Designing a minibinder against an Exiguobacterium DUF3885 protein

The target is a DUF3885 domain-containing protein from Exiguobacterium.

Target sequence: MHILKPNQFSGDALTEHIELEEELSPFLDRSDELNQAYFNAVIRKAKGLFDALFPKGEAFTLVYHVYGDHPGNTGMFRLIRDKSLRFQTTVIRSEEEEETLWTYIVPIPDRNQLHTSRLLEAICHQDFPPLRPRLRGWATSYPAVQFIHQTDGHVLFVYDDRGAYIRATSPTHLQSLKQKIPRPTCLKKT

Starting minibinder: SIEIWKYDPKELAELSEKVREILKDLGVDPKDIERRREVAAKILRDKYGFEELEAIYLAINYITD

The two are predicted to dock like this:
């Protein structure tokens, strides 16, 4: 299984970038106050992408990357329901230009074993410290989280509230994925 | 360089239980998370021969709450 590092998605020919919200702002007009409607929309779209690409009963691999001098606890294991899955984690320690990159690889046999809603919320809250839930712990960087479909090999990488990448194994596969993902919908008037 | 840590799940679960029993026998306060991590990592290094960073990883993620 070939795992892209977070910074390799933007330059990869088999990826498609997806903005999670294009109209709303994370801040309310004339305020430093956070805009809940923005985060609700961002999280809804992130969940929609996950639901389209990782249907019930289809196994996937949870992969997350953390930079730091020590192996950290990001709270990720608390989001995994079956304790035995946590024991199946593979850890890769890589040296990159005087930085250590930690890669954690956890097999997930079914999406019901992962608190996916809470995980996607935490990812989208990354740059907004007052918002909960969060991925935190001893780690020195916020984890970059990918989902890799076990059978088809496609990837969803939600990097924060701004966007995600999908990655395919071929150009034909990429076009197929683009047909699966939800199209932007107009917000209903309130 | 690249270093890979992967364990047999049964052996890891058994190791986790063994270290927890040693912590209990030593009387380490279960509410003192930082001390539990420190002592657990030391047991993993001294008794089970793990390298420093690996012992820290195991202590944090599989031994302590």
């Amino acid at each position: 299984m070939h795992i892209l590092k977070p910074n390799q998605f933007s330059g990869d020919a088999l990826t498609e970038h997806i903005e999670l919200e294009e109209e709303l702002s994370p801040f309310l007009d004339r305020s430093d106050e956070l805009n809940q409607a923005y985060f609700n929309a961002v999280i809804r779209k992130a969940k929609g992408l996950f639901d389209a690409l990782f249907p019930k009963g289809e196994a996937f691999t949870l992969v997350y990357h953390v930079y730091g001098d020590h192996p950290g606890n990001t709270g990720m294991f608390r989001l995994i329901r079956d304790k035995s899955l946590r024991f199946q984690t593979t850890v890769i320690r890589s040296e990159e230009e005087e930085e250590t990159l930690w890669t954690y690889i956890v097999p997930i046999p079914d999406r019901n074993q992962l608190h996916t809603s809470r995980l996607l919320e935490a990812i989208c809250h990354q740059d907004f410290p007052p918002l909960r839930p969060r991925l935190r712990g001893w780690a020195t960087s916020y984890p970059a989280v990918q989902f890799i479909h076990q059978t088809d090999g496609h990837v969803l990488f939600v990097y924060d509230d701004r966007g995600a990448y999908i990655r395919a194994t071929s150009p034909t596969h990429l076009q197929s994925l683009k047909q699966k993902i939800p199209r932007p919908t107009c917000l209903k008037k309130t | 360089s690249i270093e890979i840590w992967k364990y047999d799940p049964k052996e890891l679960a058994e190791l986790s239980e063994k270290v927890r029993e040693i912590l209990k026998d030593l009387g380490v306060d279960p509410k003192d998370i930082e001390r539990r991590r420190e002592v657990a990592a030391k047991i993993l290094r001294d008794k089970y021969g793990f390298e420093e960073l690996e012992a820290i990883y195991l202590a944090i993620n599989y031994i302590t709450d």

All structures and changes in binding described here come from computation, not measurement.

1. Is the Y57W, I60L mutant predicted to bind the target more tightly than the starting design? No, less tightly. Both swaps sit in the binder's third helix. Trp57 keeps the tyrosine's contacts with target Pro71, Val91 and Tyr104 and adds Phe77, while Leu60 stays against target Asn73 and also reaches Trp138. These added contacts don't explain the decline, and neither swap can be blamed alone. The starting sequence remains the working design.

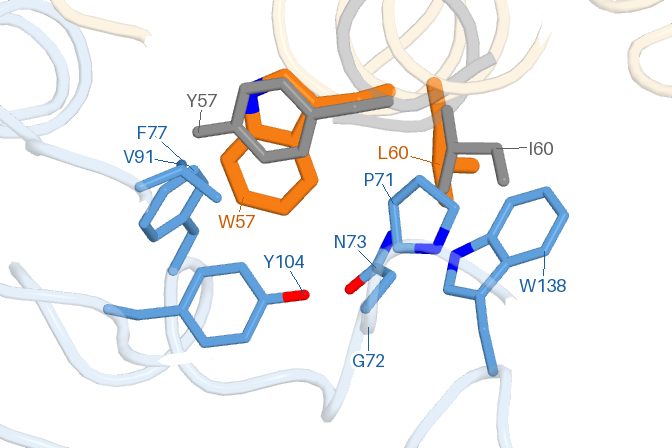
Y57W and I60L, with old side chains in gray, new ones in orange, and target residues including Pro71, Asn73, Phe77 and Trp138 in blue. These views use one predicted model apiece and draw its polar contacts as dashes; the text counts only contacts that most of the models share.

2. Would N61P hurt the binder's grip on the target? Yes, it is expected to weaken binding. Like Asn61, the proline rests against target Phe77, and its backbone gains a hydrogen bond to target Arg86. But proline lacks the amide hydrogen that helps hold a helix together, so strain in the third helix may outweigh that gain.

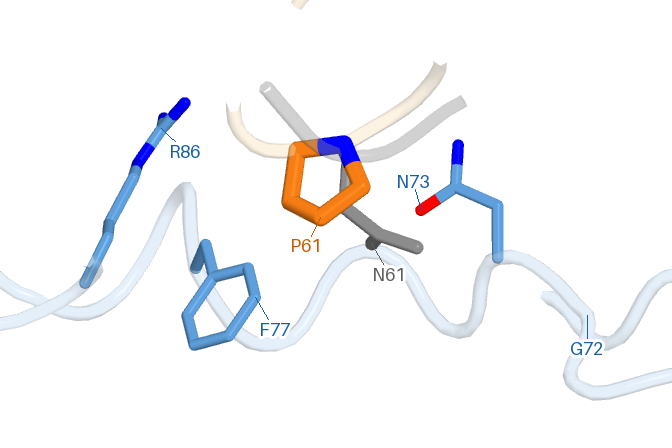
N61P beside target Gly72, Asn73, Phe77 and Arg86.

3. Is the I4H mutant predicted to be the better binder? No, it is predicted to be far worse. Ile4, in the binder's opening strand, lies against target Ile92, and with histidine there the binder cannot be placed reliably on the target. A polar ring is probably a poor substitute for a branched, greasy side chain that suits both the strand and its neighbor.

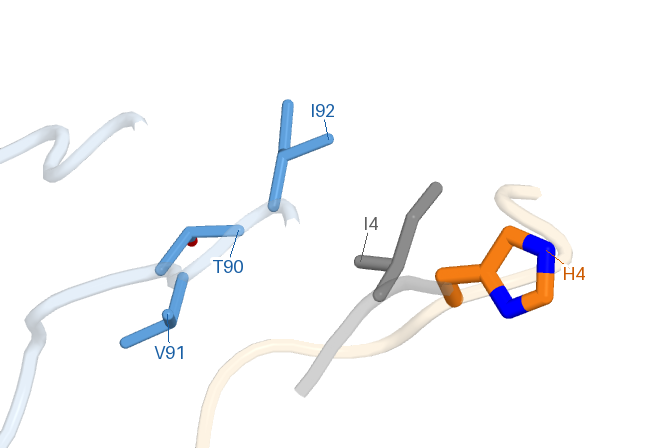
I4H near target Thr90, Val91 and Ile92, with the mutant laid onto the earlier design's pose.

4. Does K6I give tighter modelled binding than the working design? No, looser. Lys6, in the loop after the binder's strand, only grazes target Thr90, whereas isoleucine settles against it. The closer contact brings no net benefit, and the contacts leave the reason unclear.

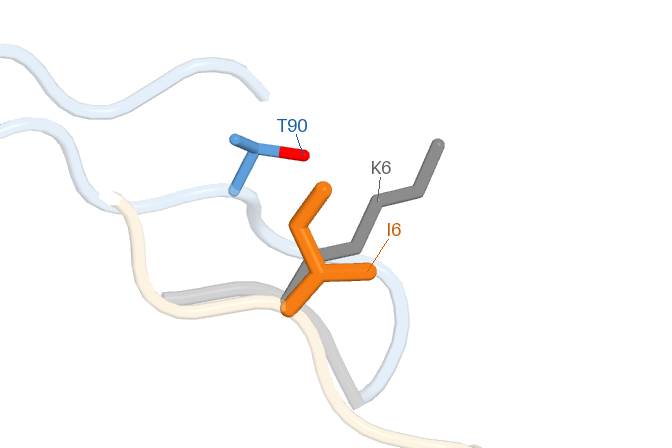
K6I next to target Thr90.

5. Would W5Y loosen the binder's hold? Yes, the prediction is for weaker binding. Trp5 pairs its strand backbone with that of target Val91 and lays its side chain against Val91 and Trp102. Tyrosine preserves all of this and adds a hydrogen bond to target Arg93, while contact with target Pro71 passes from binder Leu53 to Ile56. The broader tryptophan ring may cover this nonpolar patch in a way that a hydrogen bond cannot replace.

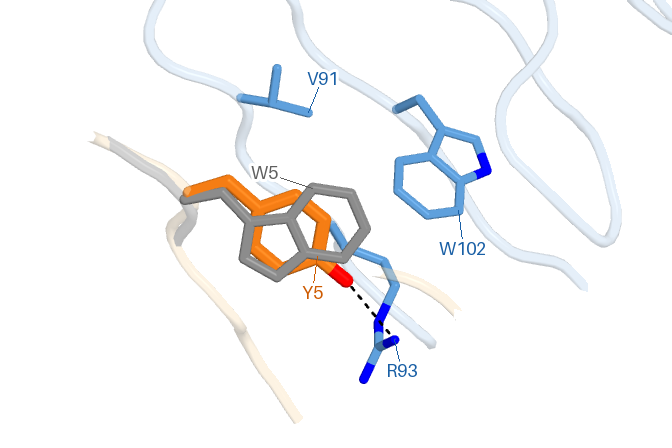
W5Y among target Val91, Arg93 and Trp102.

6. Does L12D make for a better predicted binder? No, a much worse one. Leu12, in the binder's first helix, leans on target Phe87, and the aspartate mutant has no dependable bound arrangement. The likely problem is the cost of stripping water from a charged group to press it against a nonpolar ring.

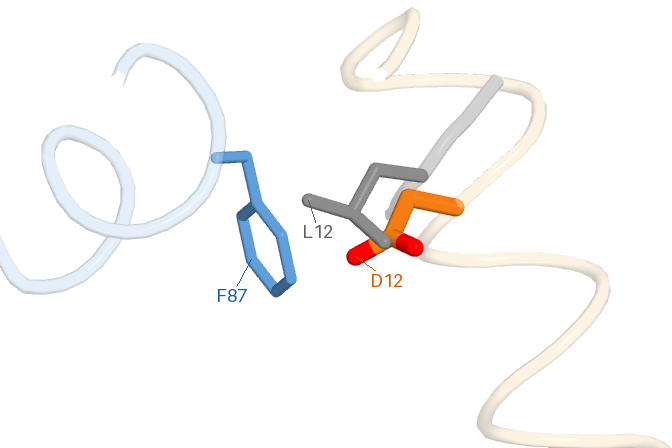
L12D with target Phe87.

7. Is the P9Y mutant expected to bind more tightly than the working design? No, less tightly. Pro9, early in the binder's first helix, touches target Phe87 and Gln88. Tyrosine keeps Phe87 but trades Gln88 for Ser84. Binder Ala13 also parts from target Phe87, and binder Tyr57 from target Tyr104, suggesting that the bulky ring nudges the binder out of its close fit.

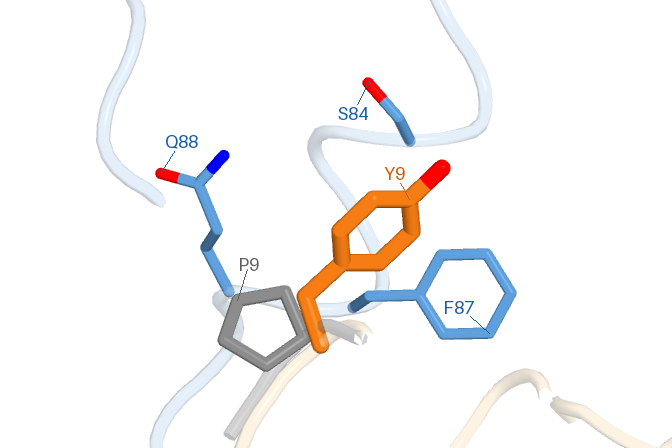
P9Y alongside target Ser84, Phe87 and Gln88.

8. Would L12V and N61S together hurt the binder's grip? No, binding is predicted to hold about steady. Though smaller, Val12 still meets target Phe87 and Ser61 still meets target Phe77, and binder Trp5 picks up a contact with target Pro71. Each swap preserves its position's character, nonpolar at 12 and polar at 61, which may be why the pair is tolerated. Neither is carried forward.

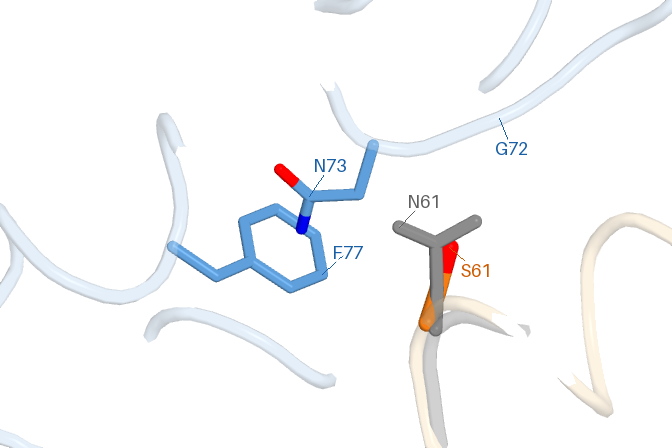
N61S near target Gly72, Asn73 and Phe77.

9. Is the I4V, I60L mutant predicted to be the better binder? Yes, and it becomes the working design. Val4 only brushes target Thr90, Val91 and Ile92, where Ile4 sat firmly against Ile92. Leu60 exchanges isoleucine's contact with target Asn73 for Gly72 and Trp138, and binder Asn61 gains a hydrogen bond to the Gly72 backbone. A better fit along this target loop is plausible, but I60L also appeared in the weaker first mutant, and neither swap is tested alone.

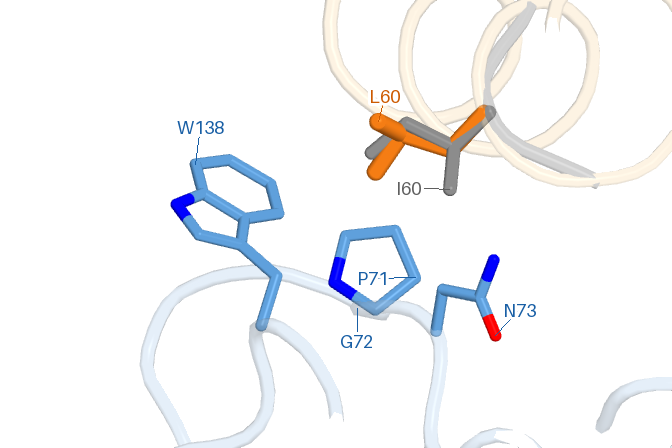
I60L with target Pro71, Gly72, Asn73 and Trp138.

10. Does Y57L tighten predicted binding relative to the new working design? No, it loosens it greatly. Tyr57 reaches from the third helix to target Pro71, Val91 and Tyr104, whereas leucine finds no lasting contact. Binder Leu53 also loses target Trp102, and binder Tyr62 loses its hydrogen bond to the backbone of target Arg86. Since the tryptophan mutant also fell short, this site seems to suit tyrosine's particular size and shape.

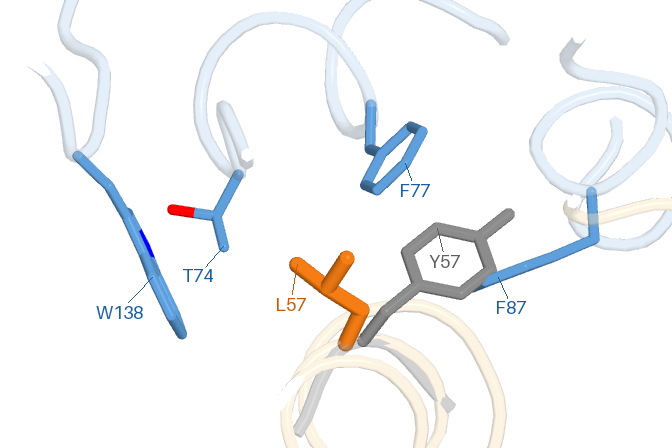
Y57L with target Thr74, Phe77, Phe87 and Trp138, the old binder laid onto the new pose.

11. Would P9A with L53E weaken the binder's hold? Yes, sharply, according to the prediction. Ala9 keeps target Phe87 but lets go of Gln88. In the third helix, Glu53 retains target Trp102 and forms a salt bridge with Arg93, but gives up leucine's contacts with His70 and Pro71. Binder Glu3 loses its own bridge to Arg93, and binder Asn61 its bond to target Gly72. The new bridge may merely replace an old one while packing suffers, though either swap could be responsible.

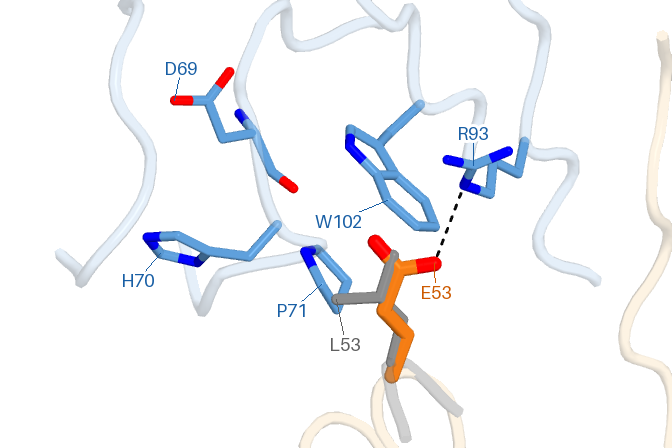
L53E amid target Asp69, His70, Pro71, Arg93 and Trp102.

12. Is E3N predicted to improve on the working design? No, it comes out worse. Asn3 maintains the strand's backbone hydrogen bond with target Arg93, but a neutral amide cannot reproduce glutamate's salt bridge to that residue. The bond from binder Asn61 to target Gly72 goes too. Losing the charge pairing is the simplest explanation.

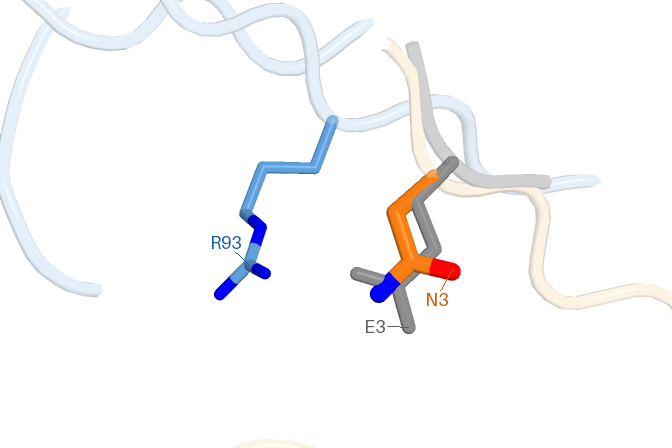
E3N opposite target Arg93.

13. Does the V4F, L53Q mutant bind more tightly in the prediction? No, far less tightly. In the working design, Val4 skims target Thr90, Val91 and Ile92, and Leu53 nestles against target His70, Pro71 and Trp102. The mutant yields no trustworthy placement, so its contacts cannot be read. Phenylalanine might crowd the paired strands, or glutamine might fit its site poorly, but their effects cannot be separated.

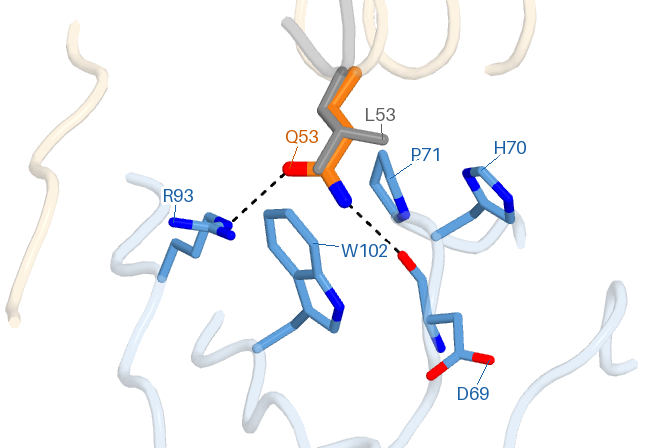
L53Q with target Asp69, His70, Pro71, Arg93 and Trp102.

14. Would L12R hurt the binder's grip? Yes, modelled binding is much weaker. Arginine still touches target Phe87, as leucine does, but binder Leu60 loses target Trp138 and binder Asn61 loses its bond to target Gly72. With both charges faring badly and valine tolerated in a double mutant, position 12 appears to need a nonpolar side chain.

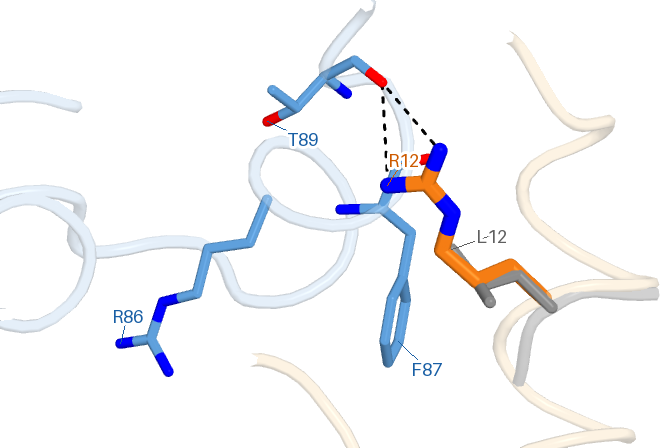
L12R beside target Arg86, Phe87 and Thr89.

15. Is the Y62F mutant predicted to be the better binder? Yes, by a wide margin, and the swap joins the working design. Tyr62, in the third helix, contacts target Phe77, Arg86 and Phe87 and hydrogen-bonds to the Arg86 backbone. Phe62 keeps only Phe87, but its neighbors adjust: binder Ile56 meets target Pro71, Tyr57 meets target Phe77, and the Asn61 backbone bonds to target Arg86. Meanwhile binder Leu53 leaves target His70, and Asn61 drops its bond to target Gly72. Removing the hydroxyl may spare the cost of burying a polar group and let the helix settle more comfortably.

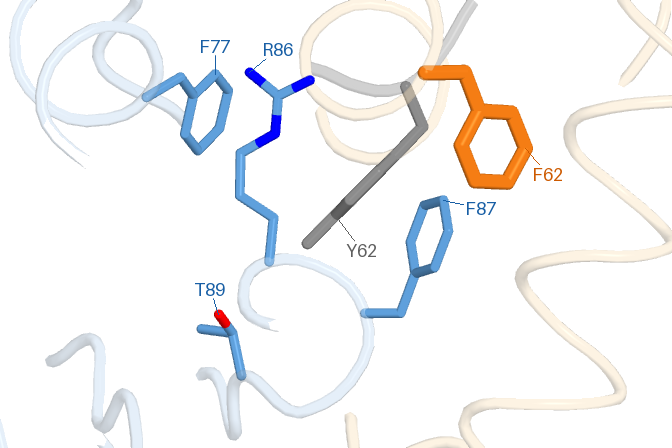
Y62F among target Phe77, Arg86, Phe87 and Thr89.

16. Is Y7I expected to bind more tightly than this updated design? No, much less tightly. Tyr7, in the loop before the binder's first helix, makes only glancing contact with target Phe87, yet with isoleucine the binder's position becomes uncertain. So light a contact doesn't explain the loss. The ring may instead help hold the binder's strand and helix in place.

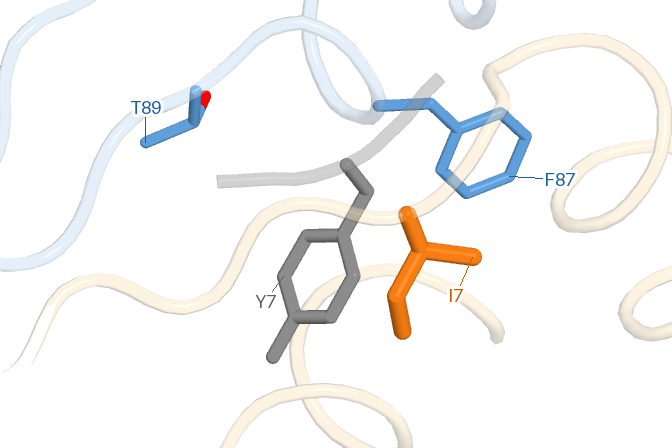
Y7I near target Phe87 and Thr89.

17. Would L53D loosen the binder's hold? No, it is predicted to improve it, and the swap is kept. Asp53 retains leucine's contacts with target Pro71 and Trp102 while adding a hydrogen bond to His70 and a salt bridge with Arg93. Binder Leu60 gains target Pro71 and binder Asp65 gains target Arg78, though Tyr57 loses target Phe77. Binder Thr64 shifts its packing from target Arg78 to Arg86 but loses its backbone bond to the latter. Aspartate's short side chain may fit where glutamate misses His70 and Pro71, although that earlier mutant also carried P9A and lacked Y62F.

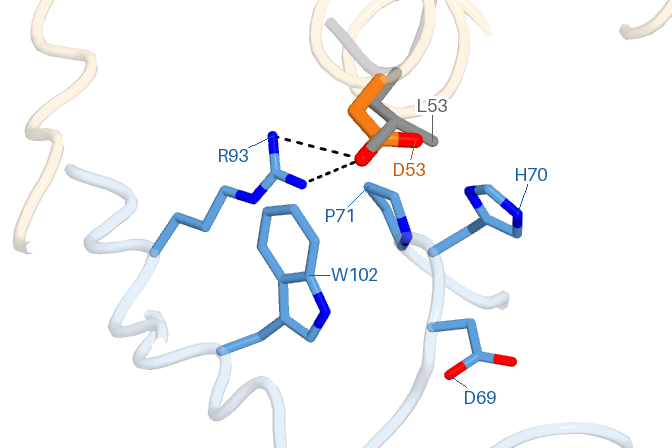
L53D surrounded by target Asp69, His70, Pro71, Arg93 and Trp102.

The best design overall carries I4V, L53D, I60L and Y62F, and is predicted to bind far better than the start, with a confidently modelled interface.

Final sequence: SIEVWKYDPKELAELSEKVREILKDLGVDPKDIERRREVAAKILRDKYGFEEDEAIYLALNFITD

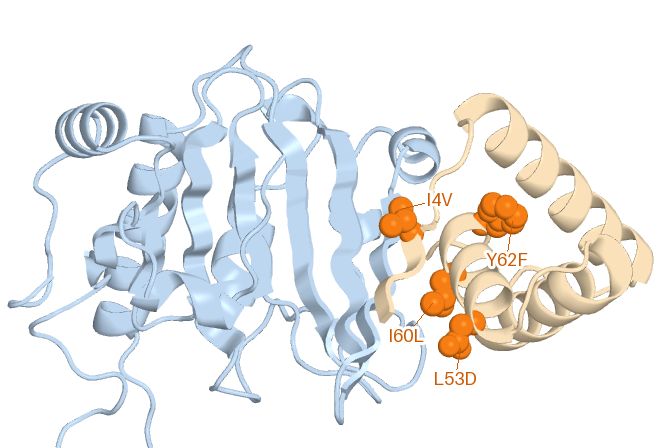
The whole final complex, with the target in pale blue, the binder in pale orange and the side chains that differ from the start as orange spheres.

What does this target want from a binder? The predictions favor a strand that pairs backbone to backbone with target Val91, Arg93 and Glu95. Along it, they prefer tryptophan at binder position 5 and a branched, nonpolar residue at 4. Glutamate beats asparagine at 3, although in the final design the salt bridge to target Arg93 comes from Asp53.

Around target Phe87, they favor a largely nonpolar surface made of binder Pro9, Leu12, Ala13 and Phe62, with phenylalanine strongly preferred to tyrosine at 62. Along the third helix, they favor aspartate at 53 for target His70 and Arg93, and tyrosine at 57 for target Pro71, Val91 and Tyr104. Binder Leu60 covers the target loop from Pro71 to Asn73, and the small, polar Asn61 meets target Phe77 and Arg86.

The predictions argue against a charge at binder position 12, proline at 61, a bulky ring at 9 and probably at 4, isoleucine at 6, and aliphatic replacements for Tyr7 or Tyr57. Extra contacts alone are a poor guide, since several mutants gain them and still lose predicted affinity.